# Substitutions in a minibinder against a lipoyl-binding domain-containing protein

The target, a lipoyl-binding domain-containing protein from unclassified Cryomorphaceae: MRTHHVGFQQFSFPHGLEGWTIQHIEGREFRIQRGTVTKTAFLVSYEPAAKRSAWWIDGDVHEVRSLRPIDALLDELGMAATTAKGLDVLVAPMPGLVLRVDATEGSEVEQGQTLLVLEAMKMENNLKSPAAGQVAEVYVQAGQAVEKGAPLLRFV

The starting minibinder, 73 residues long: SKIEEALTKFVKKTFKLYLVYAVKLDDEYFLVFEDEKGNYYLVRYSPAENYLKIYKLTKEIAERILKVLKEMQ

The two are predicted to dock like this:
Amino acid sequence: MRTHHVGFQQFSFPHGLEGWTIQHIEGREFRIQRGTVTKTAFLVSYEPAAKRSAWWIDGDVHEVRSLRPIDALLDELGMAATTAKGLDVLVAPMPGLVLRVDATEGSEVEQGQTLLVLEAMKMENNLKSPAAGQVAEVYVQAGQAVEKGAPLLRFV
Amino acid sequence: SKIEEALTKFVKKTFKLYLVYAVKLDDEYFLVFEDEKGNYYLVRYSPAENYLKIYKLTKEIAERILKVLKEMQ
């Protein structure tokens, strides 16, 4: 699988597009080619954290995952980053001060539920659960300063 | 790297695991750990996700993962 850079973004074609080349024309317009076949592709959306993109080609929208060999193996094993498998540890997205911890050890939480509030630059930042789950352990308390990447809590 | 060292320290302290291998691929970190009983664990971290994912592995699966990670480096 080959990795391609598109402006400020990097794309890899998934398995099954071998032999195709991609050229950035401008903005969201791209050209893909295999032999004498040339098609215009338009980047509709890009979700770098999920390693996904959507492309408009010939009137249809196609979802593409950028699969490195490790991504393909983890998908095969049921360990994709987007699965519920595995133990998740929520980390701080930025430096700040923990204002309060709404999550309680042992409690069940829903997707989008606020788990704690972090103050950065005098603004409250609600850190929300990305999925339904149960809180196993909380590593921080109100009044604690944290840096980016600091563990905050883990799920069961 | 600084992030890799911090992740290793957290995992070692919190879960009493020993680092076997670590690599950064693109913007994602993959760390493989072993406990005292010979169990293996994969830790994944992407700064864009704000999450550590930790998976318990059989020895066979850990070896497959290590092989792929080393080949990608």

The site has two main parts. Target residues Leu87 to Val91 form a strand that pairs with the binder's fourth strand, while the binder's first helix covers nearby Tyr139 and Pro151. A target helix presents Ile70, Leu73, Leu74 and Leu77 to the binder's sheet and second helix, bordered by the charges of target Arg68, Asp71 and Glu76.

All structures here are predicted, and every binding outcome is inferred from them rather than measured.

## 1. Serine in place of Lys53

This substitution is predicted to reduce affinity. In the fourth strand, the lysine forms a salt bridge with target Asp88 and a hydrogen bond to the backbone of target Thr83. Serine is probably too short for either, though the variant cannot be placed reliably.

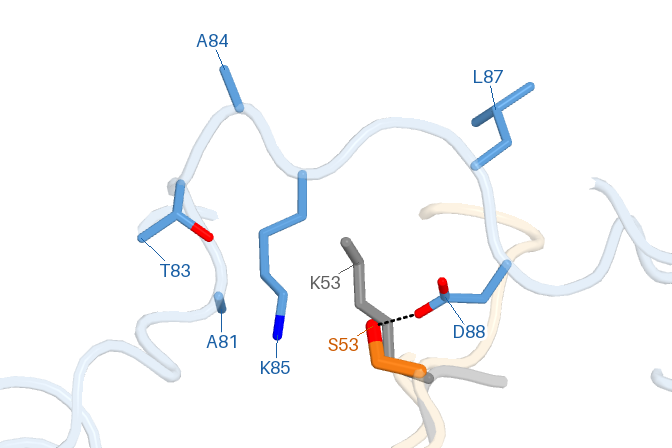
Serine (orange) in place of Lys53 (gray), with target residues including Thr83 and Asp88 in blue. Each close-up shows one of several predicted models, with close polar atoms joined by dashes; some don't hold up in repeat predictions, and the text doesn't count them.

## 2. Tryptophan in place of Tyr51, glutamine in place of Arg64

Carrying both, the binder is expected to bind much like the current lead, still the starting design. Tryptophan keeps target Asp88, Pro130 and Phe155, trading Leu90 for Val89. Glutamine gives up the second helix's salt bridge to target Glu76, a loss that new contacts elsewhere may offset.

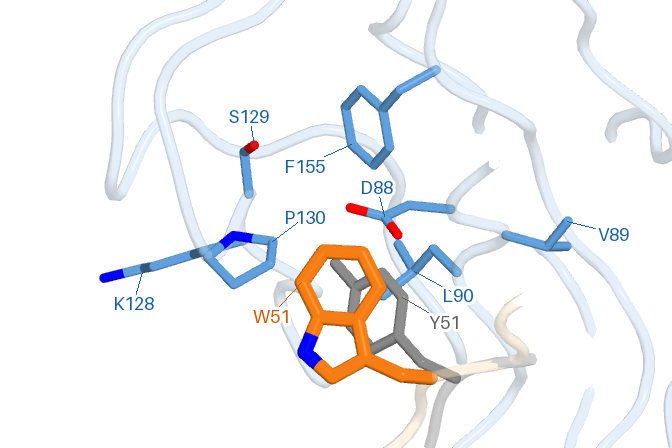
Tryptophan in place of Tyr51, with target Asp88, Pro130 and Phe155.

## 3. Isoleucine in place of Ala6, phenylalanine in place of Tyr55

Put simply, this pair tightens predicted binding, and the variant becomes the current lead. In the first helix, isoleucine reaches target Glu147 where alanine had no steady partner, and binder Lys2 gains a salt bridge to the same glutamate. Phenylalanine loses tyrosine's hydrogen bonds to the target backbone at Met79 and Ala80 but still lies against that loop. Either substitution could account for the gain.

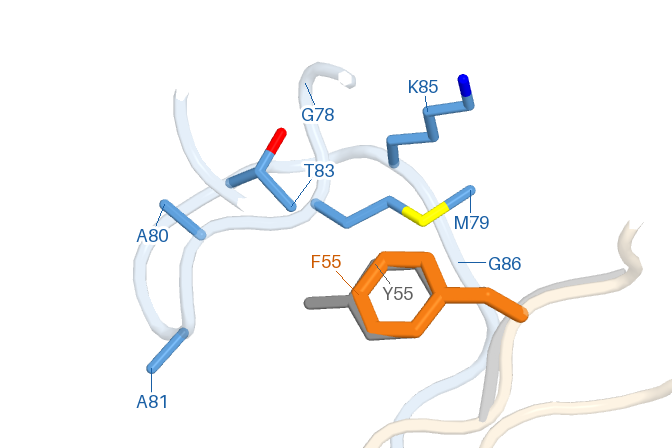
Phenylalanine in place of Tyr55, with target Met79, Ala80 and Thr83.

## 4. Tryptophan in place of Phe15, glutamate in place of Leu52

The computed effect is a large loss of affinity. Phe15 rests on target Leu87 and Arg154, while Leu52 holds target Val89 through both backbone and side chain. Neither replacement keeps a stable contact, and the binder shifts. A charge on this hydrophobic strand edge is plausibly costly, as is the bulkier ring.

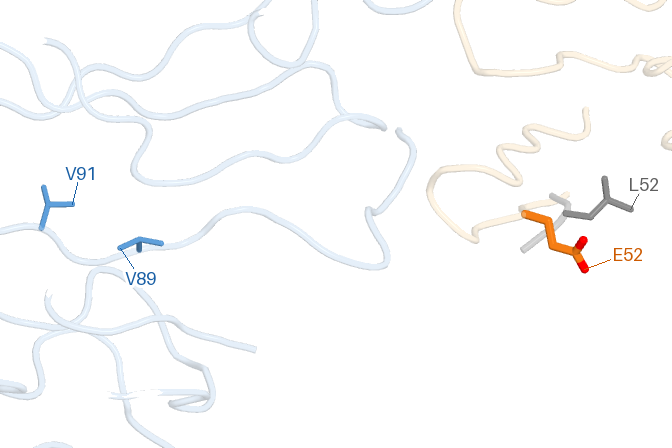
Glutamate in place of Leu52, with target Val89 and Val91.

## 5. Glycine in place of Asn50, threonine in place of Val68

With these substitutions, the binder is predicted to be weaker than the current lead. Glycine, in the loop before the fourth strand, keeps the backbone hydrogen bond to target Val91 but loses contact with Pro93. The more polar threonine retains target Pro69 and Ile70 but lets go of Leu73.

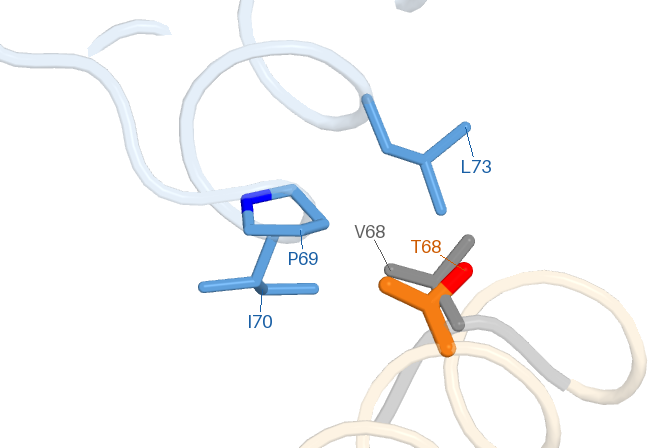
Threonine in place of Val68, with target Pro69, Ile70 and Leu73.

## 6. Glycine in place of Asn50

On its own, glycine makes the modelled binder stick less tightly. The bond to target Val91 again survives, so the cost may lie in the missing Pro93 contact or a more flexible binder loop.

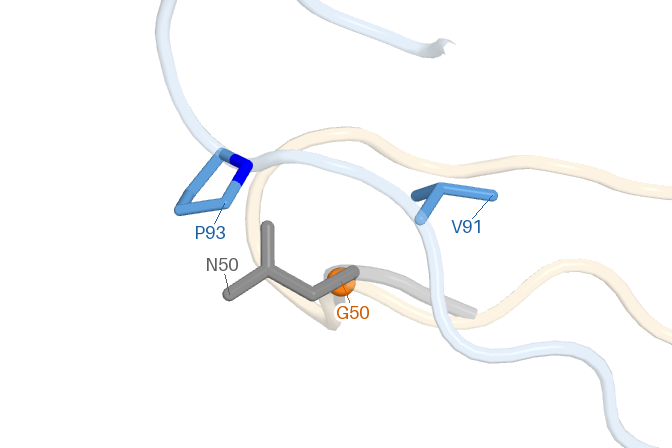
Glycine in place of Asn50, with target Val91 and Pro93.

## 7. Lysine in place of Leu17, tyrosine in place of Phe55

The prediction for this pair is reduced affinity. Tyrosine recovers its hydrogen bonds to the target loop, but binder Asn50 loses its bond to target Val91. Position 17 has no lasting target contact either way. This hints that phenylalanine suits position 55 better, although the lysine could act indirectly.

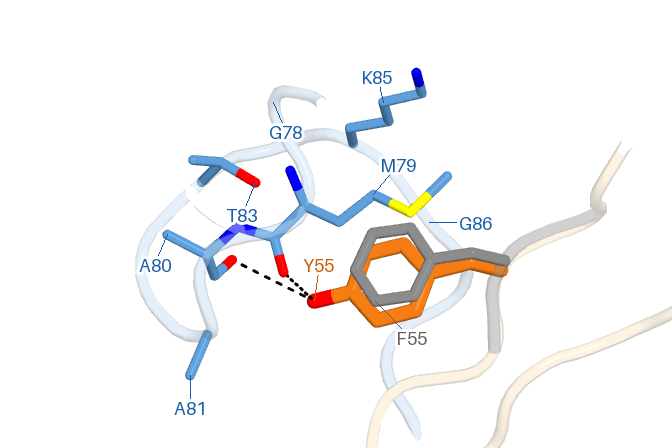
Tyrosine in place of Phe55, with target Met79, Ala80 and Lys85.

## 8. Phenylalanine in place of Tyr45, alanine in place of Ile61

Carrying these, the binder is expected to be about as strong as the current lead, which stays. The third-strand ring still meets target Val91 and adds Gly149, and even alanine reaches target Leu77 from the second helix.

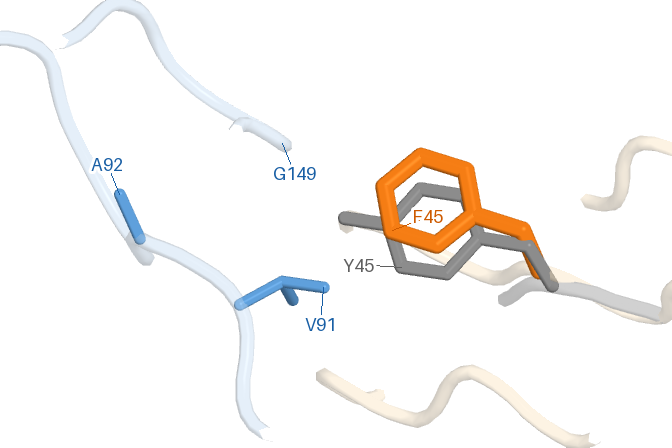
Phenylalanine in place of Tyr45, with target Val91 and Gly149.

## 9. Lysines in place of Ile54 and Leu57

In short, the lysines make predicted binding far weaker. Position 54 loses its backbone pairing with target Leu87 and bonds to Asp88 instead, while position 57 still touches target Met79. Disturbed strand pairing and charge beside hydrophobic side chains are both likely contributors.

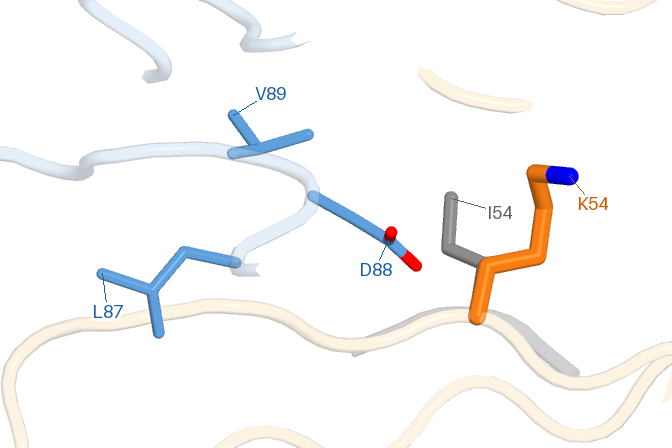
Lysine in place of Ile54, with target Leu87, Asp88 and Val89.

## 10. Leucine in place of Phe10, tyrosine in place of Glu28

Computed affinity falls sharply. In the current lead, Phe10 sits among target Val89, Tyr139 and Pro151, and Glu28 forms salt bridges with target Lys51 and Arg68. The variant has no dependable placement, so it is only an inference that losing the ring, the charge or both unseats it.

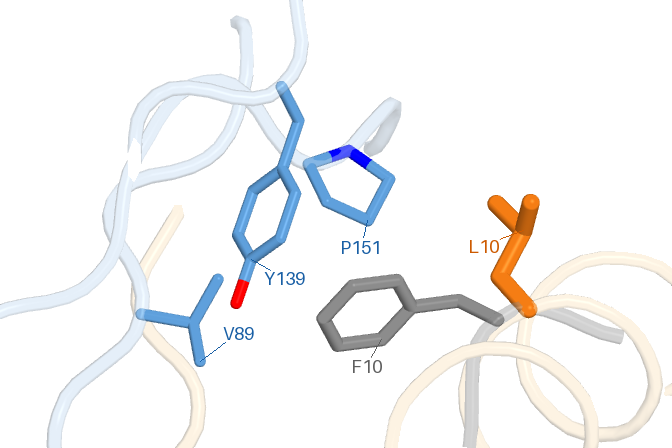
Leucine in place of Phe10, overlaid on the earlier design's pose, with target Val89, Tyr139 and Pro151.

## 11. Leucine in place of Arg44, asparagine in place of Arg64

With both arginines replaced, the binder is predicted to be weaker. The salt bridges to target Asp71 and Glu76 disappear, and the shorter side chains only graze the target. Since the second variant tolerates losing Arg64, Arg44 in the third strand seems the more important.

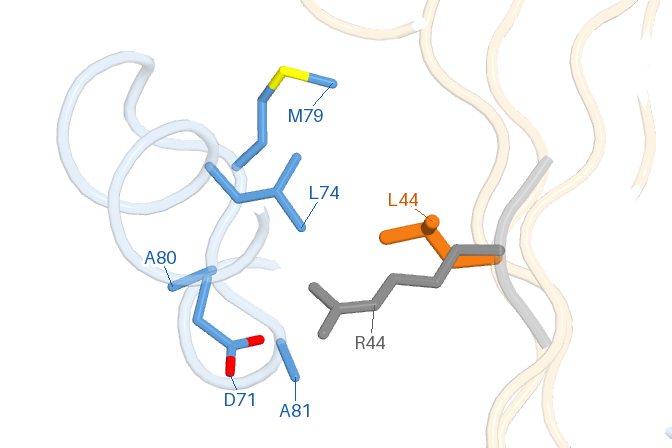
Leucine in place of Arg44, with target Asp71, Leu74 and Met79.

## 12. Glutamine in place of Leu52, valine in place of Leu57

Put simply, the modelled grip becomes much looser. Valine maintains contact with target Met79, but glutamine loses the backbone pairing with Val89, and the binder's first helix loses contacts with target Tyr139 and Glu147. As in the fourth variant, a polar residue at 52 is the natural suspect, though neither variant isolates it.

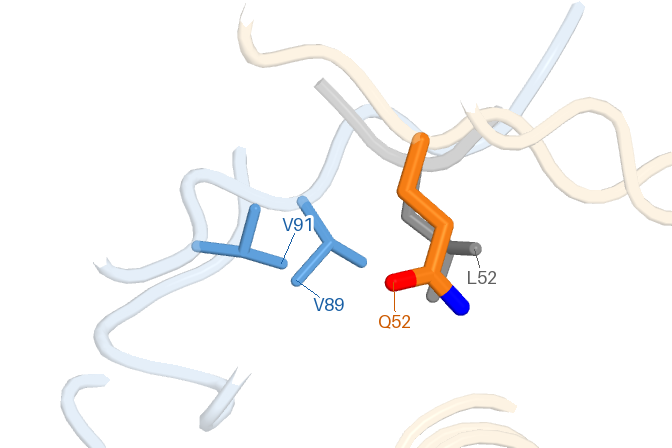
Glutamine in place of Leu52, with target Val89 and Val91.

## 13. Glutamate in place of Leu42, phenylalanine in place of Arg44

These third-strand substitutions are computed to reduce affinity. Both positions leave target Leu74, and the bridge to Asp71 goes. The binder also shifts, breaking the salt bridges from its Asp26 and Glu28 to target Arg68. New hydrophobic contacts with the target helix apparently do not compensate.

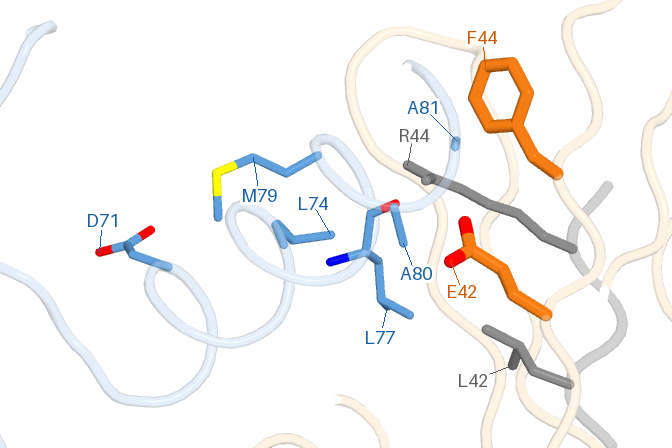
Glutamate in place of Leu42 and phenylalanine in place of Arg44, with target Asp71, Leu74 and Leu77.

## 14. Phenylalanine in place of Leu57

Carrying this ring, the binder is expected to be weaker than the current lead. Leucine nestles against target Met79, whereas phenylalanine leaves it and merely brushes Leu77, suggesting a poor fit for a large, flat side chain.

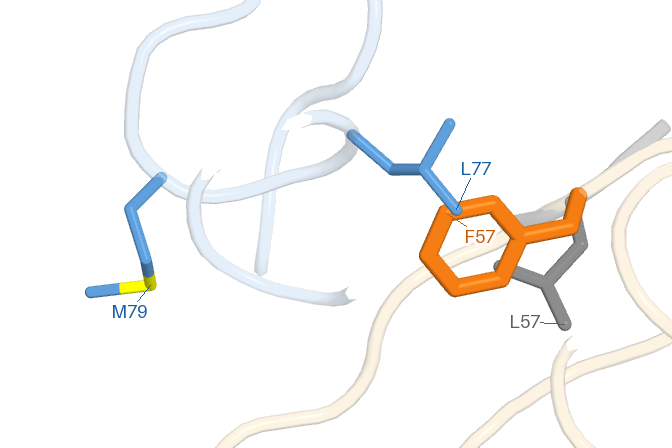
Phenylalanine in place of Leu57, with target Leu77 and Met79.

## 15. Isoleucine in place of Tyr51

Isoleucine makes the modelled binder stick more tightly, and this variant becomes the current lead. It keeps target Leu90 and Pro130, gives up Val89 and Phe155, and picks up Asp88. The contacts alone do not explain the gain; a β-branched residue may stabilize the pairing strand.

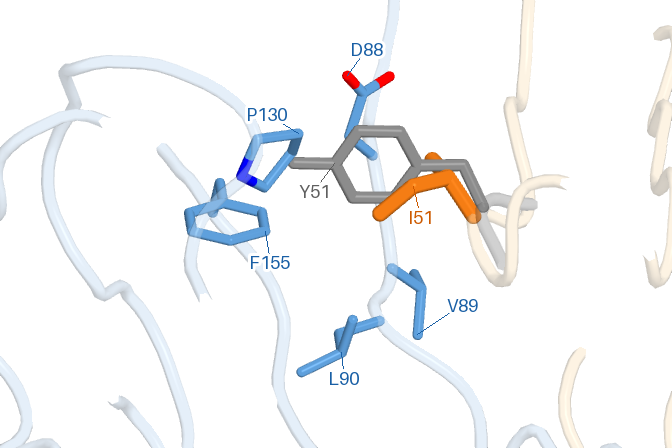
Isoleucine in place of Tyr51, with target Asp88, Leu90 and Pro130.

## 16. Glycine in place of Asn50, beside Ile51

Here the substitution is predicted to be affinity-neutral, and it is not kept. As before, glycine holds target Val91 and loses Pro93. This time binder Ile51 gains target Val89 and binder Phe30 gains target Leu74, which may compensate. The cost of glycine thus appears to depend on its neighbor.

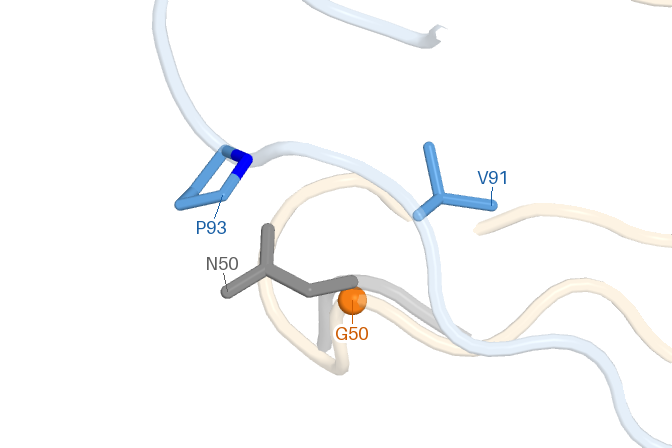
Glycine in place of Asn50, with target Val91 and Pro93.

## 17. Phenylalanine in place of Leu42, arginine in place of Lys53

With this pair, expected binding is about the same, and the current lead stands. Phenylalanine still covers target Leu74 and adds Met79, while arginine preserves the salt bridge to target Asp88. Each conserves the original chemistry, which probably explains the tolerance.

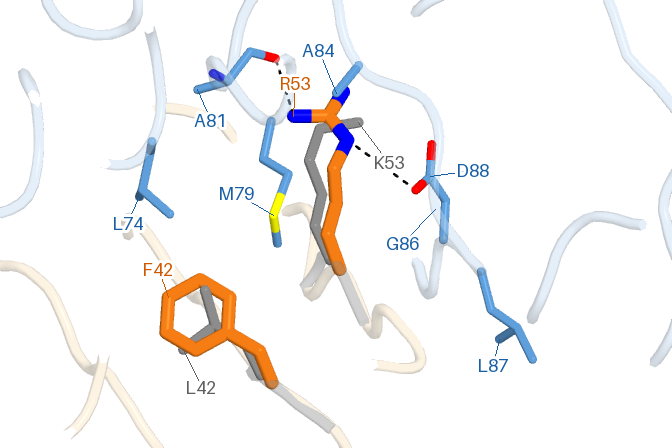
Phenylalanine in place of Leu42 and arginine in place of Lys53, with target Leu74, Met79 and Asp88.

## 18. Phenylalanine in place of Tyr45

Simply put, the binder is predicted to stick as before, and the substitution is not kept. Either ring rests on target Val91, so the hydroxyl seems dispensable.

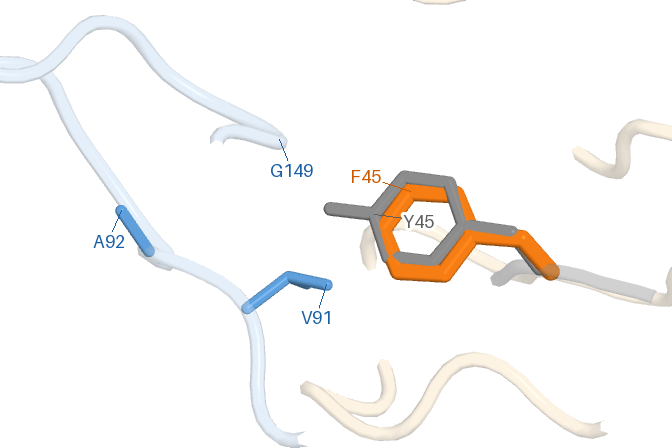
Phenylalanine in place of Tyr45, with target Val91, Ala92 and Gly149.

## The final design and what the target wants

The best design is variant 15: SKIEEILTKFVKKTFKLYLVYAVKLDDEYFLVFEDEKGNYYLVRYSPAENILKIFKLTKEIAERILKVLKEMQ

It carries isoleucine in place of Ala6, isoleucine in place of Tyr51 and phenylalanine in place of Tyr55. Its interface is modelled with confidence, and it is predicted to bind far better than the starting design.

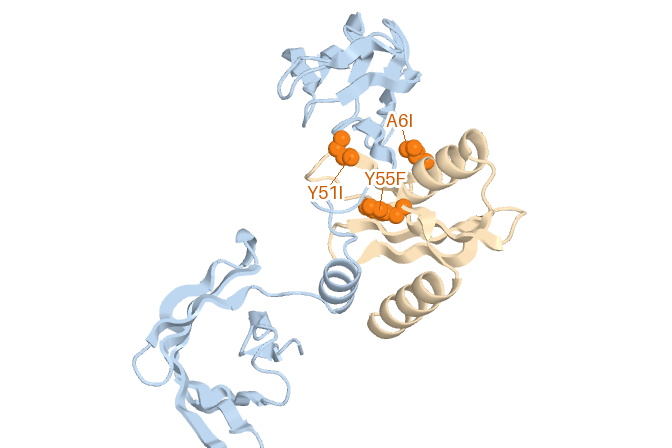
The final complex, with the target pale blue, the binder pale orange and the substituted side chains as orange spheres.

The predictions favor a binder strand paired with target Leu87 to Val91, with hydrophobic side chains at binder positions 52 and 54, isoleucine at 51, and a long positive residue at 53 for target Asp88. Binder Phe55 and Leu57 suit the target loop around Met79. On the first helix, the favored design keeps Phe10 and Phe15 against the target's strands, and Lys2 and Ile6 against target Glu147.

At the target helix, the predictions favor hydrophobic residues at binder positions 42 and 68, with binder Arg44 facing target Asp71 and binder Glu28 facing target Arg68. Binder positions 45, 61 and 64 appear more forgiving.

They disfavor serine at 53, phenylalanine at 57, and glycine at 50 when tyrosine follows it. The largest predicted losses, all from paired substitutions, come with polar or charged residues at 52 or 54, or with replacing Phe10 and Glu28 together.